Scientist: The target is a VOC family protein from a Thermoleophilia bacterium, or possibly one domain of it, with this sequence: MSHARGRILSGVVDHVGIRVADLPASRRLYEAALAELGFSVQSEGEFEGDAYVLIGRDGGDDFALHSVGTKAGRDRVTTGAHIAFVASDDGAVERWHAAAVRHGATDNGAPGLRPEYSGRYFAAFVLDLDGNNVEAVFQR

The starting antibody Fv, numbered sequentially along each chain, is: VH: EVQLVESGGNLVQPGGSLRLSCEVSGFTLSDYYMSWVRQAPGQGLEWLSIIFRGGTTFYAESVKDRFTISRPDSKNTLYLQMNSLRAEDTGTYFCARIDITISFGMDVWGQGTTVTVSS VL: DIQMTQSPSSLSASVGDRVTITCQASQDIYNMLNWYQQKPGKAPKLLIYGASNLQTGVSSKFSGSGSGTHFTLTISSLQPEDIATYYCQQSYDDVYSFGGGTKVEIK

Computed backbone of the complex, before any changes:
Amino acid sequence: MSHARGRILSGVVDHVGIRVADLPASRRLYEAALAELGFSVQSEGEFEGDAYVLIGRDGGDDFALHSVGTKAGRDRVTTGAHIAFVASDDGAVERWHAAAVRHGATDNGAPGLRPEYSGRYFAAFVLDLDGNNVEAVFQR
Amino acid sequence: EVQLVESGGNLVQPGGSLRLSCEVSGFTLSDYYMSWVRQAPGQGLEWLSIIFRGGTTFYAESVKDRFTISRPDSKNTLYLQMNSLRAEDTGTYFCARIDITISFGMDVWGQGTTVTVSS
Amino acid sequence: DIQMTQSPSSLSASVGDRVTITCQASQDIYNMLNWYQQKPGKAPKLLIYGASNLQTGVSSKFSGSGSGTHFTLTISSLQPEDIATYYCQQSYDDVYSFGGGTKVEIK
């Protein structure tokens, strides 16, 4: 389908989707956390019987949550992935991490500078409900 | 060993200002979220403000724009600057430590300092 | 802001009684609900976090249950040292709020 206005089109990845064990619970987590980064649920529905939720801004579909289906290739939960979301400043990283932990994520690295990555890297990490390592980062 | 000690409570007139301090020991202040909570005489607890580890702050609507929470890292001290004080600000003021790993529970509290706003 | 309604506002019970205090949130707060005990003239003390988890060093006579909008604190056998006001508090939003408190006394 069409991409939303205002989405940044540069870079390697156009959009990302993950498959989750409990879509209502994961939606709660990701919707609350990504709201702190300026994203919201843009649409939801079903594709070939599998429910989905699209998160982005300005009609974008940058990130998708999918329910587990029964067809091959759609019947397994995404786990062990690493996804880093862009934050606008240090405060957004902090609010993102707090929101994620409040809504069921496990702390996996408190907000702070990461000099081992670069002198300007401010990030936080959580494990989502399926064990993916999710990050928010602001690169000063 | 972990301890929070509030100070700076006093009698002030309406419209006045006051700064409360919360000195910590037994832990590194900058590793925790911190909060102020007050209690009017004979009344319940009222949450006032939180400061995140990196300095992000939030306030209860009743004190927003009048109170400022701060935590200069060099001092091991949490502050609450209170301006434009009103009679309804009278009460005991507690500082509390927040632990995000226990549902953002306030796991350590000070004994409180008393503020009286009266003509 | 999320409103937290506690009931009853006060209660009187006999030594050994099972005491139940309830707390209702104005919206779904999932399990982000903490319970505190405040004895007269003292600072509050955290008892239960995340609706049902007992804080370190707190007696197992206290237990919590509930999720969503309805929560309960139970004292299995009331003793004189349990005379206090009990508060629920939501930590779901960045702007926290307490319930109005429940004062517990011995008959």

Colleague: All the structures and binding effects here are computed predictions, with none measured.

Scientist: The first step is heavy G54N, in CDR-H2. What does the glycine touch?

Colleague: The starting design has no reliable placement on the target, so there are no contacts to name. The substitution is expected to hurt. The variant does not settle into a clear pose either, which leaves the cause open, and the starting design remains our reference.

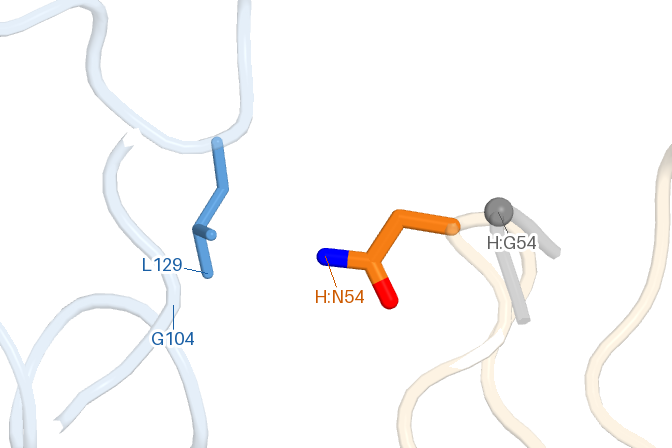
Heavy G54N near target G104 and L129, with the old binder laid onto the new pose, the old side chain in gray, the new in orange and target residues in blue. Only one of the repeated predictions is pictured each time, with dashes for its possible hydrogen bonds; a bond that most other predictions lack is treated as absent in the text.

Scientist: What about light D94E, in CDR-L3?

Colleague: The aspartate likewise has no dependable contacts. With glutamate, computed binding goes down. The side chain is longer but keeps its negative charge, and the complex is still too uncertain to show why it does worse.

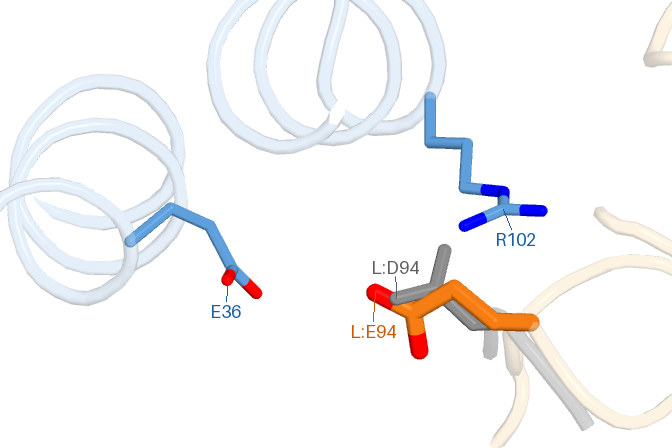
Light D94E, with target E36 and R102.

Scientist: Back in CDR-H2, what does heavy G55F do?

Colleague: This glycine has no known partner while the pose is unsettled. The prediction comes out about level. Adding a large aromatic ring produces no convincing complex, so we keep the reference.

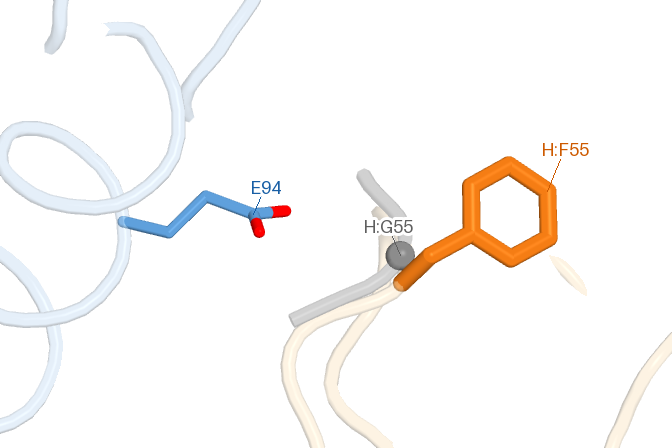
Heavy G55F, with target E94.

Scientist: And light D94N?

Colleague: It replaces the same unplaced aspartate with an amide of nearly the same shape. Computed binding goes up by a large margin, and this becomes the reference. There is now a credible pose, in which light N94 forms a hydrogen bond with target R102. Target E36 is nearby, so an acid here may be repelled, while a neutral amide can still accept a bond from the arginine. That would fit the poor showing of both aspartate and glutamate.

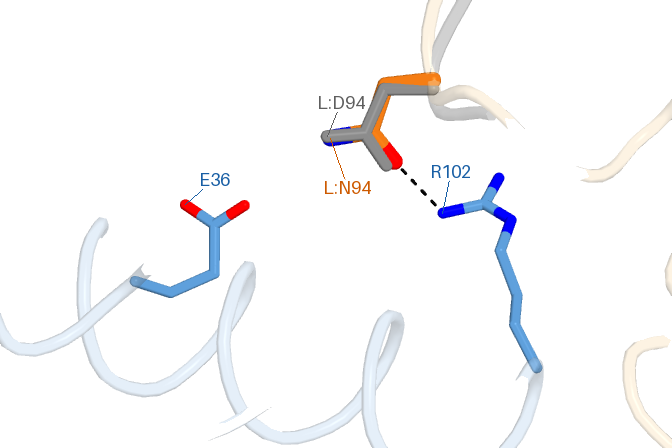
Light D94N, with target E36 and R102.

Scientist: Next is light Y30H, in CDR-L1. Where does the tyrosine sit?

Colleague: It rests against R28, on a target helix. Histidine comes out behind in the prediction. It still lies against R28, but its smaller, more polar ring probably covers the arginine less well. Tyrosine stays.

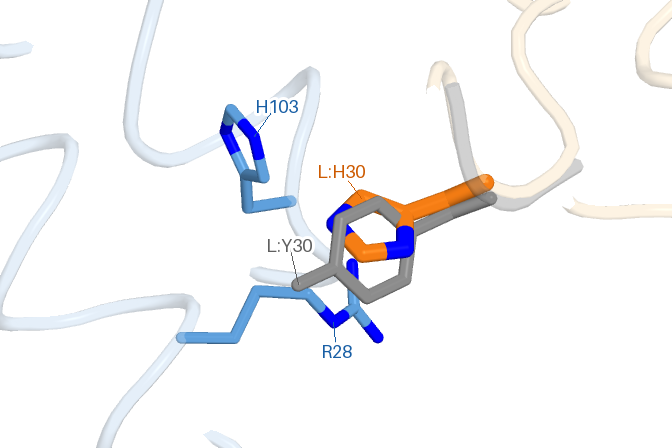
Light Y30H, with target R28 and H103.

Scientist: How does light Y30W compare?

Colleague: Starting from that same tyrosine on R28, computed binding is essentially unchanged. Tryptophan keeps R28 and also reaches target R102, H103 and G104. A broad aromatic face seems to be enough here, and touching more residues brings no evident benefit, so the reference stands.

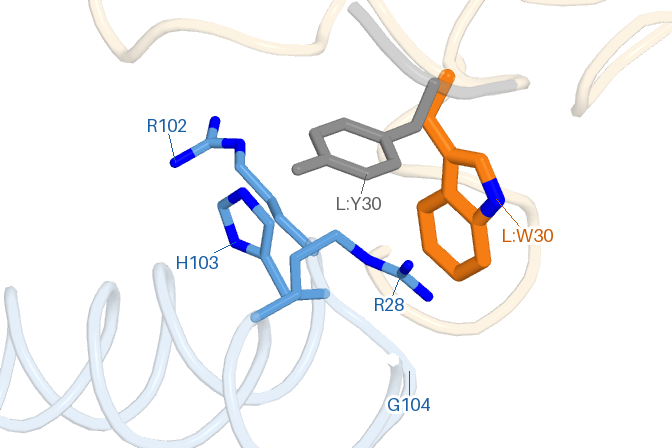
Light Y30W, with target R28, R102, H103 and G104.

Scientist: What happens with heavy R53L/light N94R?

Colleague: Heavy R53, in CDR-H2, only grazes target E94, D107 and A110, while light N94 has its hydrogen bond to R102. The pair is expected to hurt badly, and the complex loses its clear pose. Leucine removes a positive charge near target acids, and the new arginine puts one beside R102. Either could be costly, and this step cannot separate them.

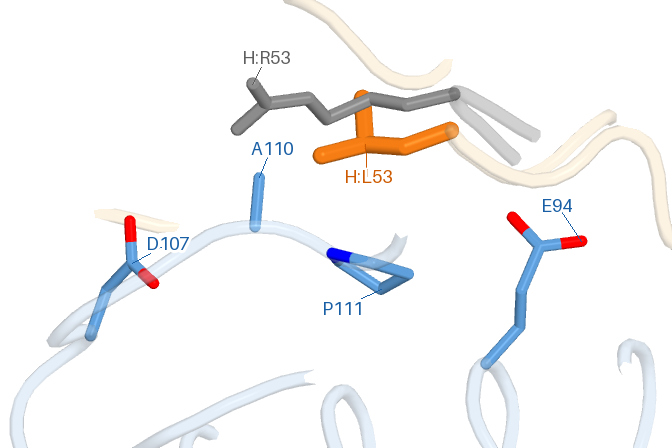
Heavy R53L near target E94, D107, A110 and P111, with the variant laid onto the earlier design's pose.

Scientist: Now take light M32L, in CDR-L1.

Colleague: The methionine lies against target R102. Leucine comes out ahead in the prediction and joins light N94 in the reference. Its partner is still R102, so the contacts alone do not explain the gain. A branched, less flexible side chain may sit more readily along the nonpolar stem of the arginine.

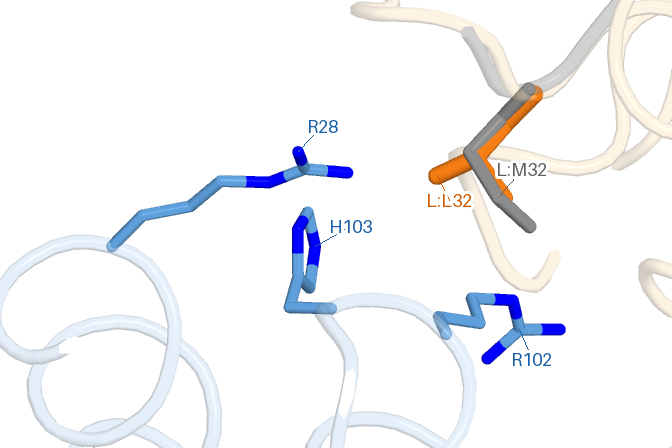
Light M32L, with target R28, R102 and H103.

Scientist: What does heavy R53L do by itself?

Colleague: In this reference the arginine makes only glancing contact with target E94 and A110. Computed binding drops sharply. Leucine brushes those same residues and P111, so the contacts say little about the loss. My inference is that the positive charge matters near target E94 and D107, even without a steady salt bridge. This substitution could have accounted for the earlier pair's result, so the effect of light N94R remains unknown.

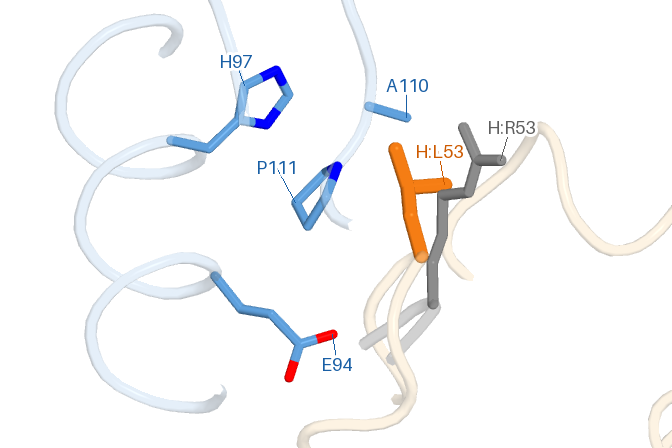
Heavy R53L, with target E94, H97, A110 and P111.

Scientist: How about light L32I?

Colleague: The leucine sits on target R102, and its isomer is expected to make little difference. Isoleucine keeps that contact. Elsewhere, heavy I100 gains packing against target V101, while the backbone of heavy G55 loses a hydrogen bond to target E94. Either branched hydrophobic residue seems to suit the position, and leucine stays.

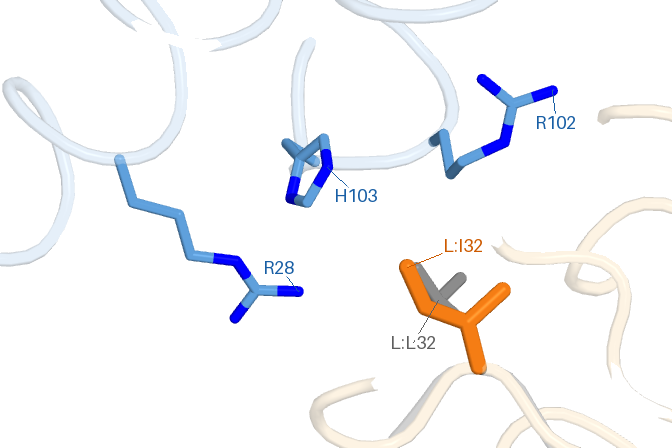
Light L32I, with target R28, R102 and H103.

Scientist: The next step combines heavy G54A/light N31D. What are those residues doing beforehand?

Colleague: Heavy G54 hydrogen-bonds to target E94 through its backbone, and light N31, in CDR-L1, just skims target R28. Together the substitutions are expected to help, and both enter the reference.

Heavy A54 keeps the backbone bond and adds packing against E94 and against F122, which lies on a target strand. Light D31 forms a salt bridge with R28. Heavy Y33 also comes to rest on target A98, and heavy I100 on V101. A methyl group filling a small gap and an acid meeting an arginine are both plausible gains, but neither can take the credit alone.

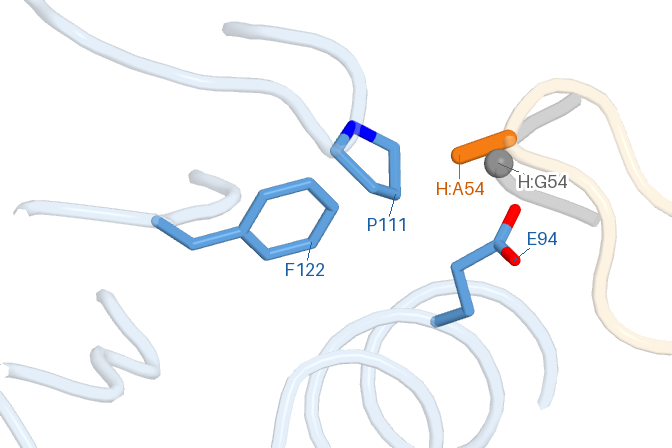
Heavy G54A, with target E94, P111 and F122.

Scientist: What if that position grows, with heavy A54H?

Colleague: The alanine has its backbone bond to target E94 and nestles against E94 and F122. With histidine, computed binding goes down. Those contacts persist, and heavy F52 gains packing on target R95, but neighboring heavy G55 loses its backbone bond to E94. The larger side chain may nudge the loop out of place. Asparagine also did worse here than glycine, which fits a preference for small residues, though that comparison lacked a reliable pose. We keep alanine.

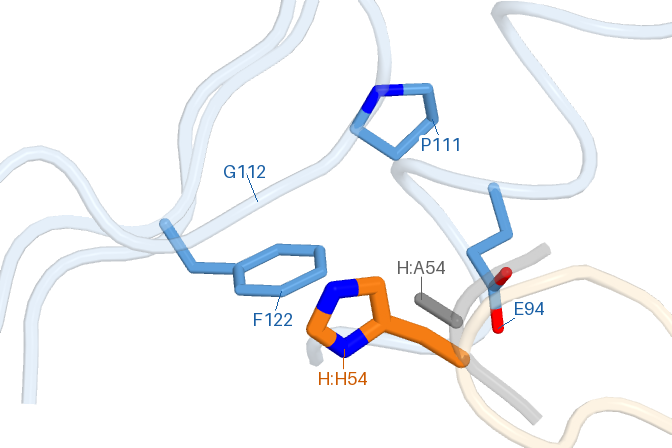
Heavy A54H, with target E94, P111, G112 and F122.

Scientist: And heavy F58A/F104P?

Colleague: Heavy F58, in CDR-H2, leans on target R95. Heavy F104, in CDR-H3, covers A98, V101 and R102 along the same target helix. This variant falls far behind in the prediction and has no trustworthy pose. Two aromatic surfaces disappear at once, and proline may also distort the CDR-H3 backbone. We cannot say how the loss divides between them, and both phenylalanines stay.

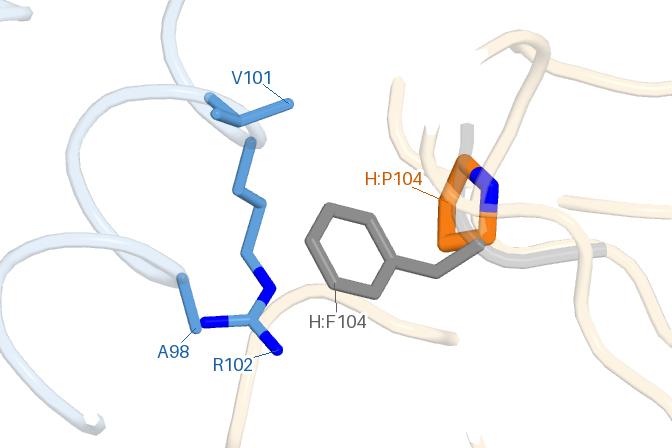
Heavy F104P near target A98, V101 and R102, with the variant laid onto the earlier design's pose.

Scientist: What about heavy L29V, in CDR-H1?

Colleague: The leucine has no lasting contact with the target. Computed binding hardly moves. Valine makes no such contact either, as one might expect of a modest change away from the interface, and the reference is unchanged.

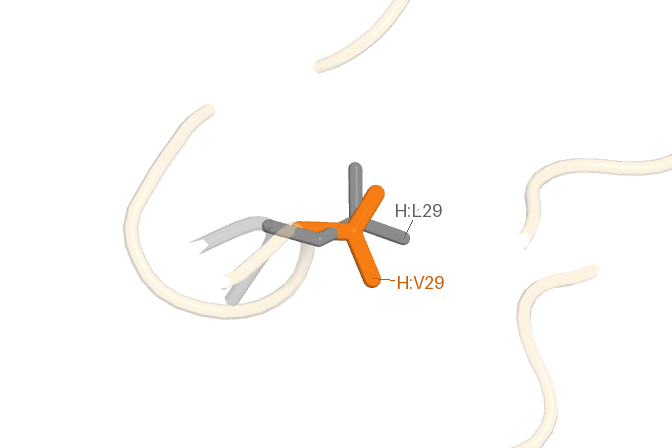
Heavy L29V, with no target residue close enough to draw.

Scientist: Then there is light Y96D, in CDR-L3.

Colleague: The tyrosine only brushes target R102. Aspartate comes out ahead in the prediction and is carried into the reference. It has no consistent contact with the target, so the contacts do not account for the gain. A negative charge might attract R102 from a distance, or removing the ring might give neighboring residues room, but both ideas are conjecture.

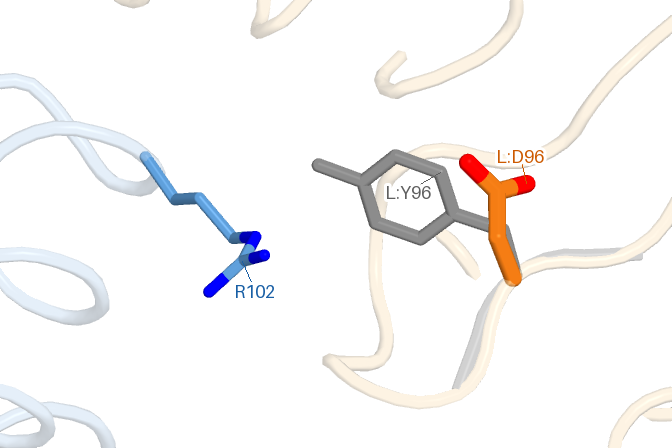
Light Y96D, with target R102.

Scientist: How does light S91T fare, in the same loop?

Colleague: The serine hydrogen-bonds to target R102 through its backbone. The substitution is expected to be neutral. Threonine keeps the bond, probably because a main-chain interaction can tolerate an extra methyl group on the side chain. Serine stays.

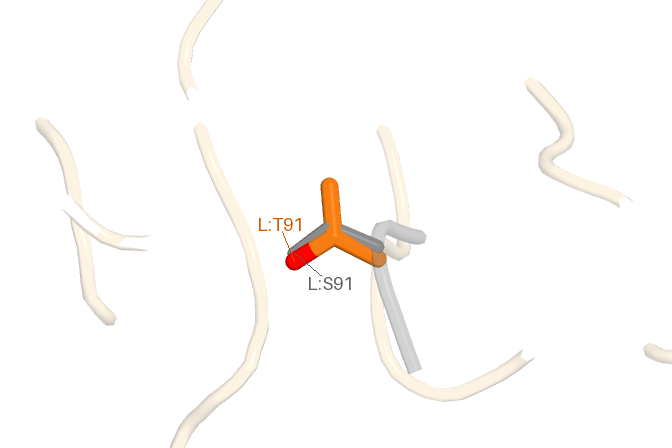
Light S91T, with no target residue close enough to draw.

Scientist: Which design is best overall?

Colleague: The one carrying heavy G54A and light N31D/M32L/D94N/Y96D. It comes out far ahead of the start in the prediction and has a well-defined modelled interface. Its sequence is: VH: EVQLVESGGNLVQPGGSLRLSCEVSGFTLSDYYMSWVRQAPGQGLEWLSIIFRAGTTFYAESVKDRFTISRPDSKNTLYLQMNSLRAEDTGTYFCARIDITISFGMDVWGQGTTVTVSS VL: DIQMTQSPSSLSASVGDRVTITCQASQDIYDLLNWYQQKPGKAPKLLIYGASNLQTGVSSKFSGSGSGTHFTLTISSLQPEDIATYYCQQSYDNVDSFGGGTKVEIK

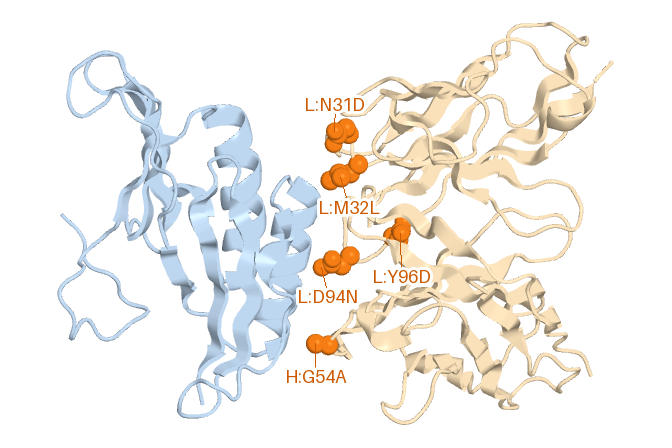
The whole final complex, with the target in pale blue, the binder in pale orange and side chains that differ from the start as orange spheres.

Scientist: So what does this target want from a binder?

Colleague: The predictions favor a binder that covers the helical face running from target E94 to H103 and also reaches R28.

On the heavy chain, CDR-H2 surrounds target E94, with backbone hydrogen bonds from R53, A54 and T56 and a further bond from T56. Position 53 favors arginine over leucine, and position 54 seems to suit a small residue that can tuck against target F122. Aromatic and aliphatic side chains cover the helix: Y33 and F52 on target A98, F58 on R95, I100 on V101, and F104 across A98, V101 and R102. Of these, only F58 and F104 were varied, and only together.

On the light chain, target R102 is the focus. It takes a neutral amide at 94, a branched hydrophobic residue at 32 and a backbone bond from 91, while Y92 rests on target H103. Target R28 is met by a broad aromatic ring at 30 and an acid at 31, although that acid's benefit was never isolated. Aspartate is favored over tyrosine at 96, for reasons that remain unclear.

The predictions argue against an acid at light 94, histidine at light 30 or heavy 54, leucine at heavy 53, and removing heavy F58 and F104 together.